Interviewer: The target is a nucleotidyl transferase AbiEii/AbiGii toxin family protein from Bacillota.

Target sequence: MKVQSIERTLADKIFAICDYYLQDNITRHSRHLYDIYKLLPLVPLDDTFKNLILEVRNIRATSPICPSANPNISISKLLRQIVEKQSYKTDYDTLTIGLLDEKIPYNTAITALLEIIKSNIFE

Starting nanobody, numbered sequentially rather than by an antibody scheme: QVQLQESGGGLVQPGGSLRLSCAASGDISSIYLIGWYRQSPGKQRELVATINSNGSKEHVYSVKGRFTISRENAKNAWYLQMNSLKPEDTGVYYCHAIFYYEPNSWGQGTQVTVSS

Folding the sequences together gives this model.
């Protein structure tokens, strides 16, 4: 089993929250938003990370349970929908927040998705 | 480009109240979230409260029940009502705008001093 880098972990979690959103499988998965919020400051959103995203996407595209890896799917569009619809808010407020040592509110954690969108890293 | 200006800070005794205001100039339609942050001397800036574009409000545990964030759309303004103030609440309070599509903006800050 390979030890994943923080960059790979961030990339995988971004695809995962999009996959769960597409599959309407939100319950118990909002912890990924907190994790993305905590990881994002540690990962430069540069060309190296963009290349890693492409590699991760290619690997995930071979799996039928990873619909967000489909090259016709816009990750940025999915992230906008997640933010605007507040798709993870109820799960976050009822399950995730109680598991956190640092009580980061949903509105704060979700801003990480906006930073990812603004970076254009998935364009 | 949206600019933010805080006001309403000052010196107050423990148990007192202050109302901070954050006024925005420019087009606020692209703001996702307004947050109030504070920075005590020698400490890192910390979140206090947020309100998003849907009106959803969140307050950190240490101020819950004492502080209330609100907005007034007609004036492009947001407020932090601070009741039951404690010396621990002393610091510079900043308004922060998180946008959907633009770089985020910080205000210049307003000093709040709670002193017995």
């Amino acid at each position: 089993m390979k030890v994943q880098s923080i960059e790979r972990t961030l990339a995988d979690k971004i695809f995962a929250i999009c996959d769960y959103y597409l599959q309407d499988n939100i319950t118990r998965h909002s912890r990924h938003l907190y994790d993305i919020y905590k990881l994002l400051p540690l990962v430069p959103l540069d060309d190296t990370f963009k290349n890693l995203i492409l590699e991760v996407r290619n690997i995930r595209a071979t799996s039928p349970i990873c619909p967000s890896a489909n090259p016709n799917i816009s990750i940025s569009k999915l992230l906008r929908q997640i933010v605007e619809k507040q798709s993870y808010k109820t799960d976050y407020d009822t399950l995730t927040i109680g598991l956190l040592d640092e009580k980061i509110p949903y509105n704060t954690a979700i801003t990480a998705l906006l930073e990812i969108i603004k970076s254009n890293i998935f364009e | 480009q949206v600019q933010l200006q805080e006001s309403g800070g000052g010196l107050v005794q423990p148990g007192g109240s202050l109302r901070l205001s954050c006024a925005a100039s420019g087009d606020i339609s692209s703001i996702y979230l307004i947050g109030w942050y504070r920075q005590s001397p020698g400490k890192q800036r910390e979140l206090v409260a947020t309100i998003n574009s849907n009106g959803s409000k969140e307050h950190v545990y240490s101020v819950k029940g004492r502080f209330t964030i609100s907005r007034e759309n007609a004036k492009n303004a947001w407020y932090l009502q601070m009741n039951s103030l404690k010396p621990e609440d002393t610091g510079v309070y900043y308004c922060h705008a998180i946008f959907y599509y633009e770089p985020n903006s910080w205000g210049q800050g307003t000093q709040v001093t709670v002193s017995s």

Designer: Every structure and binding outcome here is computed, not measured.

Interviewer: What happens when the nanobody's CDR3 changes phenylalanine 99 to leucine?

Designer: Predicted affinity is about level, so the starting design stays as the parent. Both residues hydrogen-bond to the target's Lys118 through the backbone, which probably makes the side chain secondary. Elsewhere, the binder's Thr50 gains a hydrogen bond to target Asn107, while its Leu47 leaves target Pro105.

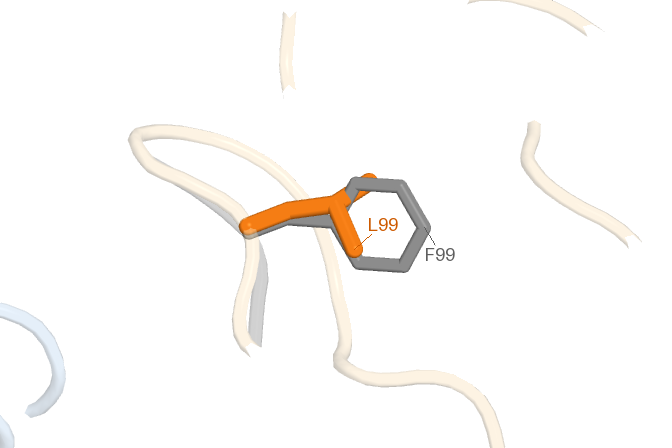
Phenylalanine 99 to leucine, with the old side chain gray and the new one orange; target residues, blue in these close-ups, are too distant to appear here. In every panel, a dashed line is a polar contact in that particular model; a bond that most other predictions lack is treated as absent in the text.

Interviewer: What about serine 56 to asparagine and glutamate 58 to serine in CDR2, together with phenylalanine 99 to tyrosine?

Designer: That mutant is predicted to bind worse and has no reliable pose. In the parent, Ser56 makes a backbone hydrogen bond to the target's Asn107. Glu58 bonds to that residue too, lies against target Pro105 and forms a salt bridge with target Lys89. Disturbing this cluster could be costly, but three simultaneous swaps leave the cause open.

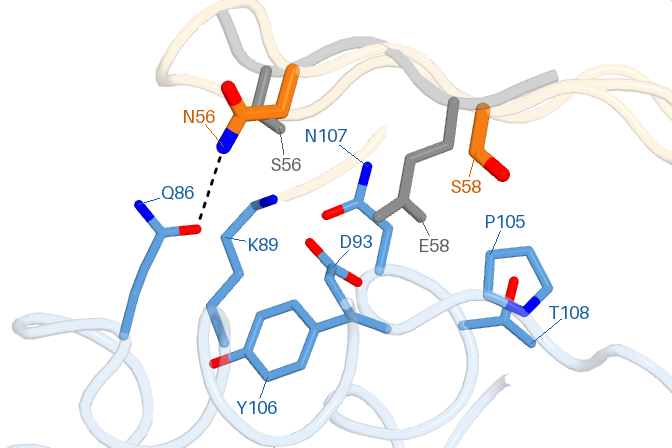
Serine 56 to asparagine and glutamate 58 to serine, near target Lys89, Pro105 and Asn107.

Interviewer: And tyrosine 32 to arginine, in CDR1?

Designer: Predicted affinity falls, and the placement becomes uncertain. Tyr32 rests on the target's Val83, Ile110 and Leu114. That hydrophobic patch presumably suits an aromatic ring better than a charged group.

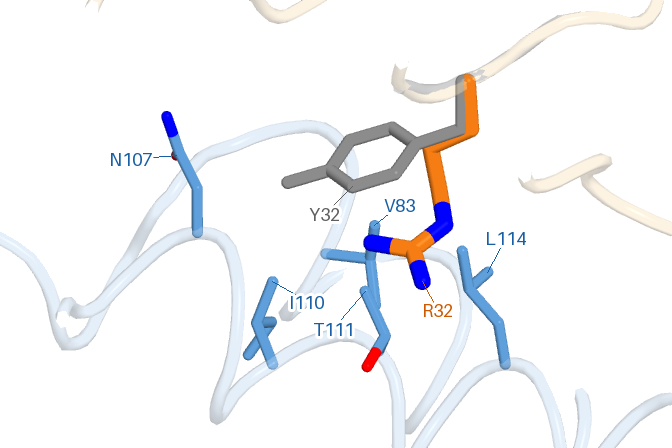
Tyrosine 32 to arginine, overlaid on the parent's pose beside target Val83, Ile110 and Leu114.

Interviewer: Next door, how does leucine 33 to tyrosine fare?

Designer: It scores below the parent. Leu33 sits against the target's Asn107, and the mutant has no dependable pose. Leucine's shape may fit that spot in a way a long, rigid ring cannot.

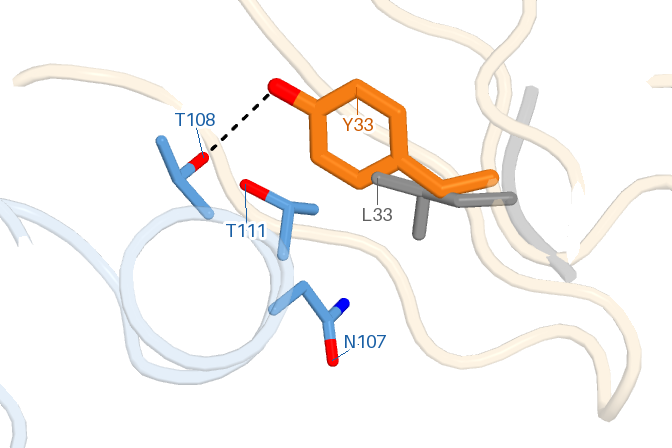
Leucine 33 to tyrosine, with target Asn107, Thr108 and Thr111.

Interviewer: What does asparagine 104 to serine do in CDR3?

Designer: Predicted affinity decreases. Asn104 hydrogen-bonds to the target's Glu115 and Lys118, as an amide can by both donating and accepting. The shorter serine may not span the pair, though its docking is too uncertain to show that.

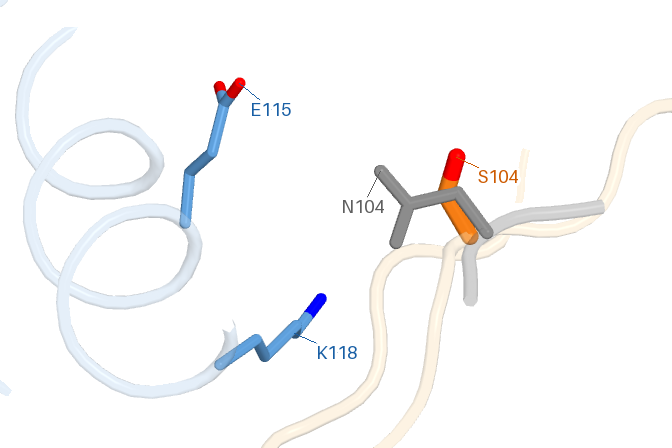
Asparagine 104 to serine, beside target Glu115 and Lys118.

Interviewer: Suppose CDR3 changes tyrosine 101 to phenylalanine.

Designer: It scores about even with the parent, which stays. Either ring leans on the target's Arg80, so the hydroxyl seems dispensable.

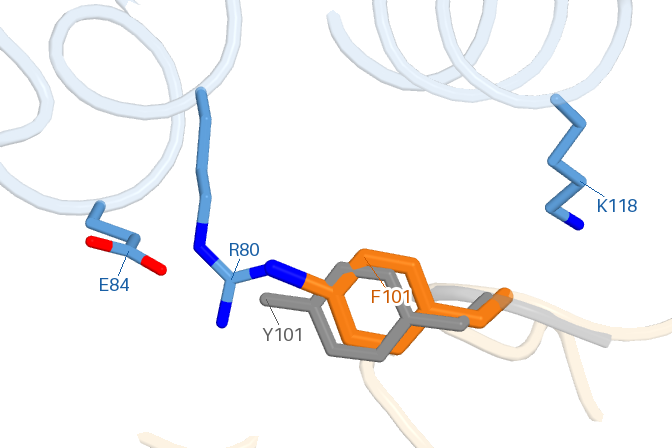
Tyrosine 101 to phenylalanine, with target Arg80, Glu84 and Lys118.

Interviewer: How about glutamate 58 to threonine, alone?

Designer: The mutant is inferior by the score and finds no convincing pose. Glu58 sits near the like-charged target Asp93, but any relief from removing its charge is apparently outweighed. Threonine probably cannot reproduce its contacts with the target's Lys89, Pro105 and Asn107.

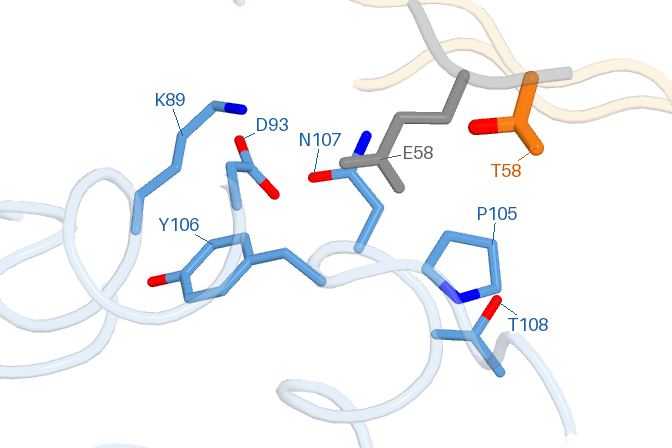
Glutamate 58 to threonine, among target Lys89, Asp93, Pro105 and Asn107.

Interviewer: Also in CDR2, what comes of threonine 50 to arginine?

Designer: It is predicted to bind worse. Thr50 only grazes the target's Asn107 and Thr108, and with arginine the complex is poorly defined. The gap may be too small for a long, charged side chain.

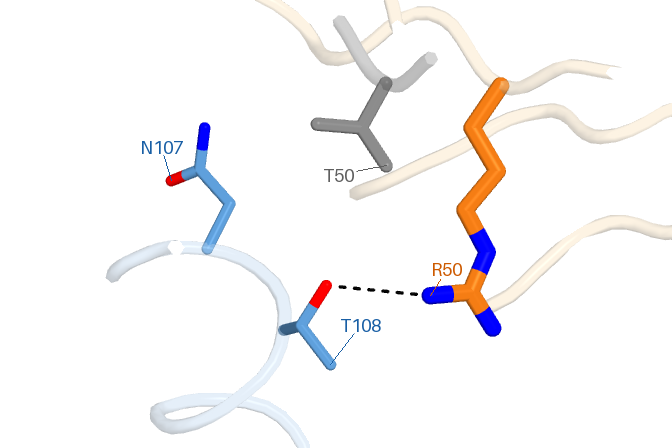
Threonine 50 to arginine, facing target Asn107 and Thr108.

Interviewer: And asparagine 104 to arginine?

Designer: Predicted affinity falls, with no trustworthy pose. Arginine could in principle pair with the target's Glu115, but it would bring positive charge near target Lys118. Taken with serine, this suggests that asparagine's size and two-way hydrogen bonding suit the site.

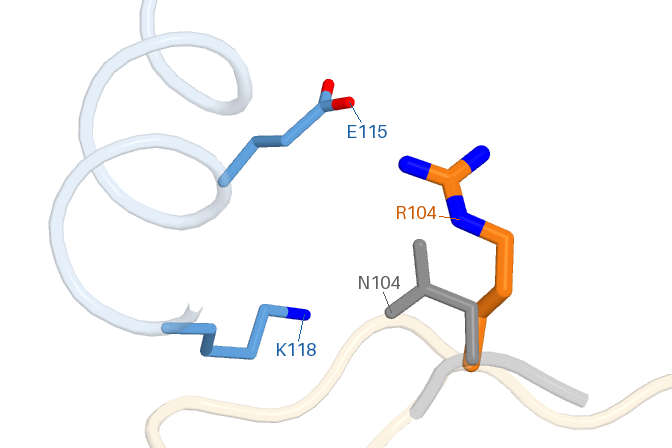
Asparagine 104 to arginine, near target Glu115 and Lys118.

Interviewer: What about threonine 50 to asparagine?

Designer: Predicted affinity rises, and this mutant becomes the parent. Where threonine made only glancing contact, Asn50 hydrogen-bonds to the target's Asn107 and Thr108 and nestles against Asn107. The amide seems to reach these polar partners without arginine's bulk.

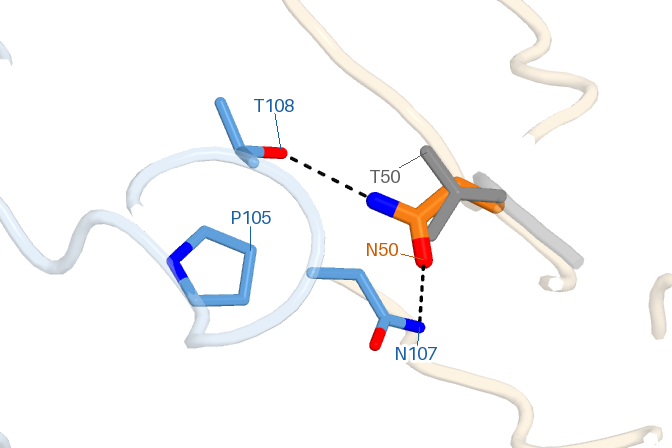
Threonine 50 to asparagine, with target Pro105, Asn107 and Thr108.

Interviewer: On that parent, take serine 29 to phenylalanine in CDR1, with tyrosine 100 to arginine and tyrosine 101 to leucine in CDR3.

Designer: The combination is superior by the score, and all three swaps carry forward. Tyr100 only brushed the target's Glu84, Leu114 and Lys118, whereas Arg100 forms a salt bridge with Glu84. Leu101 gives up the ring's contact with target Arg80, and position 29 has no consistent target contact before or after. The salt bridge is a plausible contributor, but this mutant cannot separate the three.

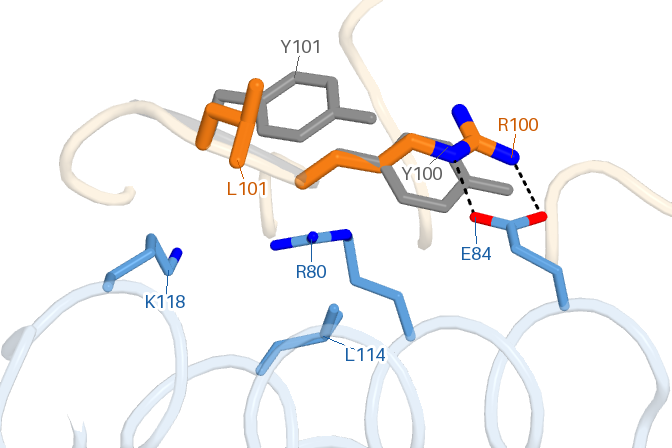
Tyrosine 100 to arginine and tyrosine 101 to leucine, with target Arg80, Glu84, Leu114 and Lys118.

Interviewer: How does tyrosine 32 to aspartate compare?

Designer: It is predicted to bind far worse and has no settled pose. A short carboxylate is a poor substitute for a ring covering the target's Val83, Ile110 and Leu114. Both charges have now scored lower here, which points to a need for nonpolar surface.

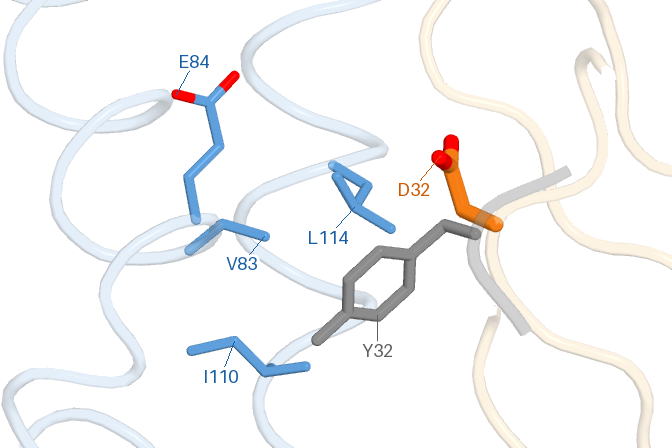
Tyrosine 32 to aspartate, near target Val83, Glu84, Ile110 and Leu114.

Interviewer: And isoleucine 98 to valine, in CDR3?

Designer: Predicted affinity increases, making this the new parent. Both side chains sit against the target's Thr111, and valine is just one methyl group smaller. The contacts don't explain the gain.

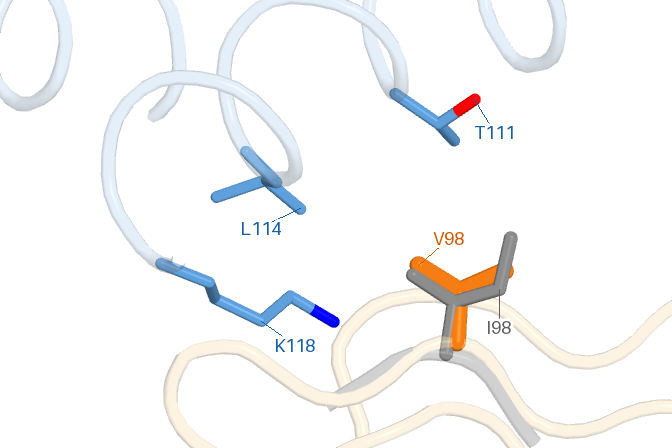
Isoleucine 98 to valine, with target Thr111, Leu114 and Lys118.

Interviewer: What happens with glutamate 58 to glutamine?

Designer: It scores far below the parent, and its placement is unreliable. In this parent, Glu58 lies along the target's Pro105, Tyr106 and Asn107 and hydrogen-bonds to the backbone of the latter two. It remains near target Asp93 but no longer bridges to Lys89. Glutamine has the same reach, so the carboxylate itself seems important, perhaps as an acceptor for backbone NH groups.

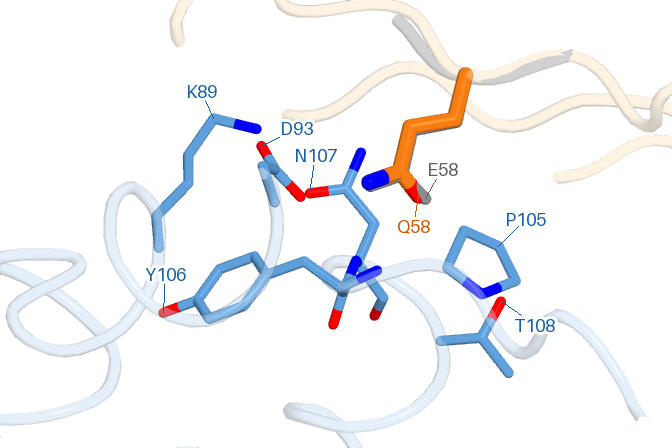
Glutamate 58 to glutamine, overlaid on the parent's pose near target Asp93, Pro105, Tyr106 and Asn107.

Interviewer: Suppose we revert leucine 101 to tyrosine.

Designer: Predicted affinity is essentially unchanged, and the parent keeps leucine. Leu101 only skims the target's Arg80 and Lys118. Tyrosine restores the packing against Arg80, and the binder's Arg100 adds a backbone hydrogen bond to it, without evident benefit. So leucine probably wasn't what lifted the earlier triple mutant.

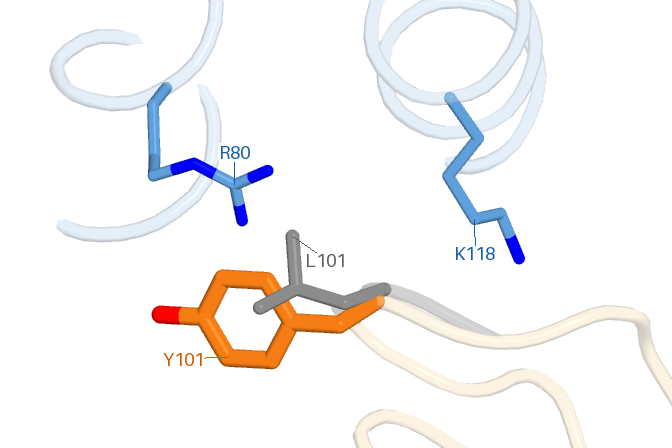
Leucine 101 to tyrosine, beside target Arg80 and Lys118.

Interviewer: How does leucine 33 to serine do?

Designer: Predicted affinity falls sharply. Serine loses leucine's contact with the target's Asn107 and merely grazes Thr111. The binder's Asn52 also loses its hydrogen bond to target Gln86. Leucine may fill a space that steadies neighboring contacts, with serine too small and tyrosine too large.

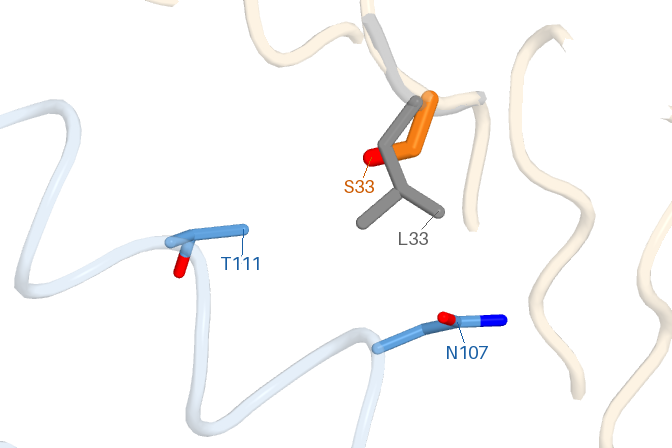
Leucine 33 to serine, with target Asn107 and Thr111.

Interviewer: What about leucine 33 to isoleucine, serine 56 to glycine and phenylalanine 99 to arginine together?

Designer: That mutant is far inferior by the score. Yet the swapped positions keep their contacts: Ile33 against the target's Asn107, Gly56 backbone-bonded to it, and Arg99 backbone-bonded to target Lys118.

The shifts are elsewhere. The binder's Tyr32 leaves target Ile110, Leu47 leaves Pro105, and Asn50 loses its bond to Thr108. In exchange, Tyr32 bonds to the backbone of target Val83, and the binder's Asn54 and Arg100 settle against Gln86 and Glu84, respectively. This looks like a poorer overall fit, though no single swap can be blamed.

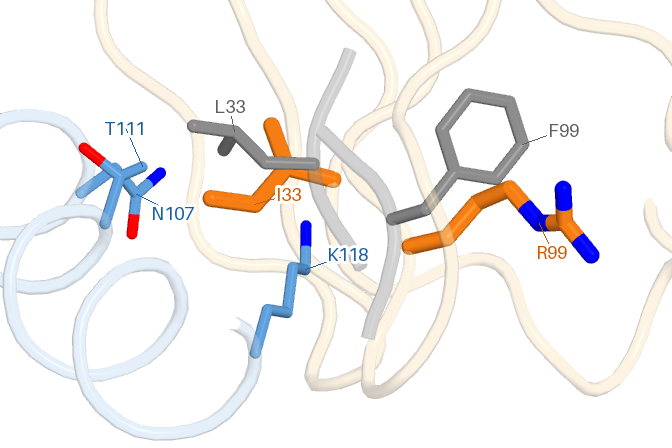
Leucine 33 to isoleucine and phenylalanine 99 to arginine, with target Asn107, Thr111 and Lys118.

Interviewer: And asparagine 52 to glutamine, in CDR2?

Designer: It is predicted to bind worse. Both amides hydrogen-bond to the target's Gln86 and Asn107 and rest against Asn107, so the contacts offer no explanation. The extra methylene might add strain or flexibility.

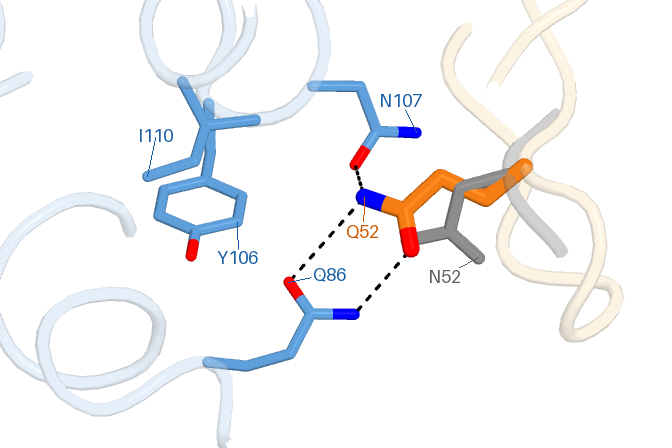
Asparagine 52 to glutamine, among target Gln86, Tyr106, Asn107 and Ile110.

Interviewer: How about tyrosine 32 to isoleucine, asparagine 50 to isoleucine and leucine 101 to valine?

Designer: Predicted affinity decreases greatly, and no credible pose emerges. The swaps remove the ring on the target's hydrophobic patch and the amide bonded to target Asn107 and Thr108, while Leu101 had little contact to lose. The first two seem likelier causes, but their effects aren't separated.

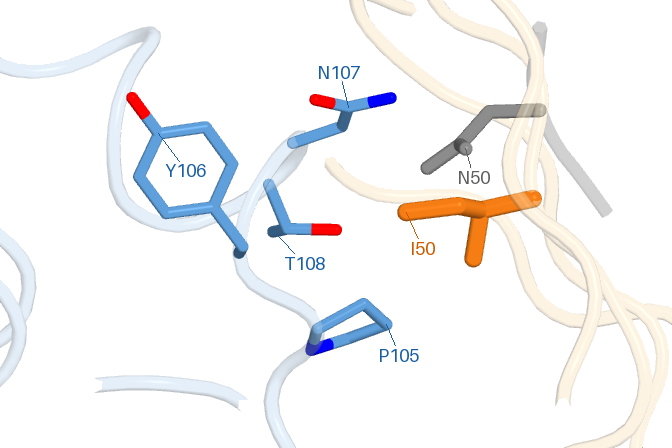
Asparagine 50 to isoleucine, near target Pro105, Tyr106, Asn107 and Thr108.

Interviewer: Which design comes out best overall?

Designer: The parent carrying serine 29 to phenylalanine, threonine 50 to asparagine, isoleucine 98 to valine, tyrosine 100 to arginine and tyrosine 101 to leucine. It is predicted to bind far better than the start, with a confidently modelled interface.

Its sequence is: QVQLQESGGGLVQPGGSLRLSCAASGDIFSIYLIGWYRQSPGKQRELVANINSNGSKEHVYSVKGRFTISRENAKNAWYLQMNSLKPEDTGVYYCHAVFRLEPNSWGQGTQVTVSS

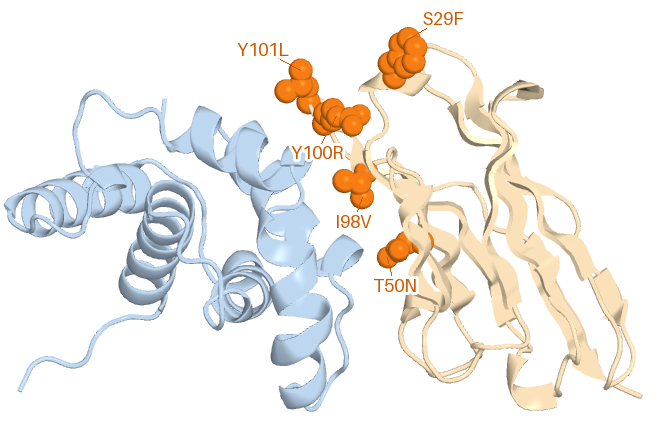
The final complex, with the target pale blue, the binder pale orange and side chains that differ from the start as orange spheres.

Interviewer: So what does this target want from a binder?

Designer: The predictions favor surrounding the target's Asn107 closely: leucine at binder position 33, asparagines at 50 and 52, a backbone hydrogen bond from 56, and glutamate at 58 against the target backbone. They favor tyrosine at 32 over the target's Val83, Ile110 and Leu114.

In CDR3, they favor valine at 98 against target Thr111 and asparagine at 104 bridging target Glu115 and Lys118, while binder positions 99 and 102 hold Lys118 through backbone bonds. Arginine at 100 pairs with target Glu84, though its benefit is not separated from that of the binder's Phe29. Position 99 tolerates leucine, and 101 accepts leucine or an aromatic ring.

They disfavor charge at 32, much larger or smaller residues at 33, arginine at 50, and serine or arginine at 104. Even a swap as mild as glutamine at 52 or 58 lowers predicted affinity.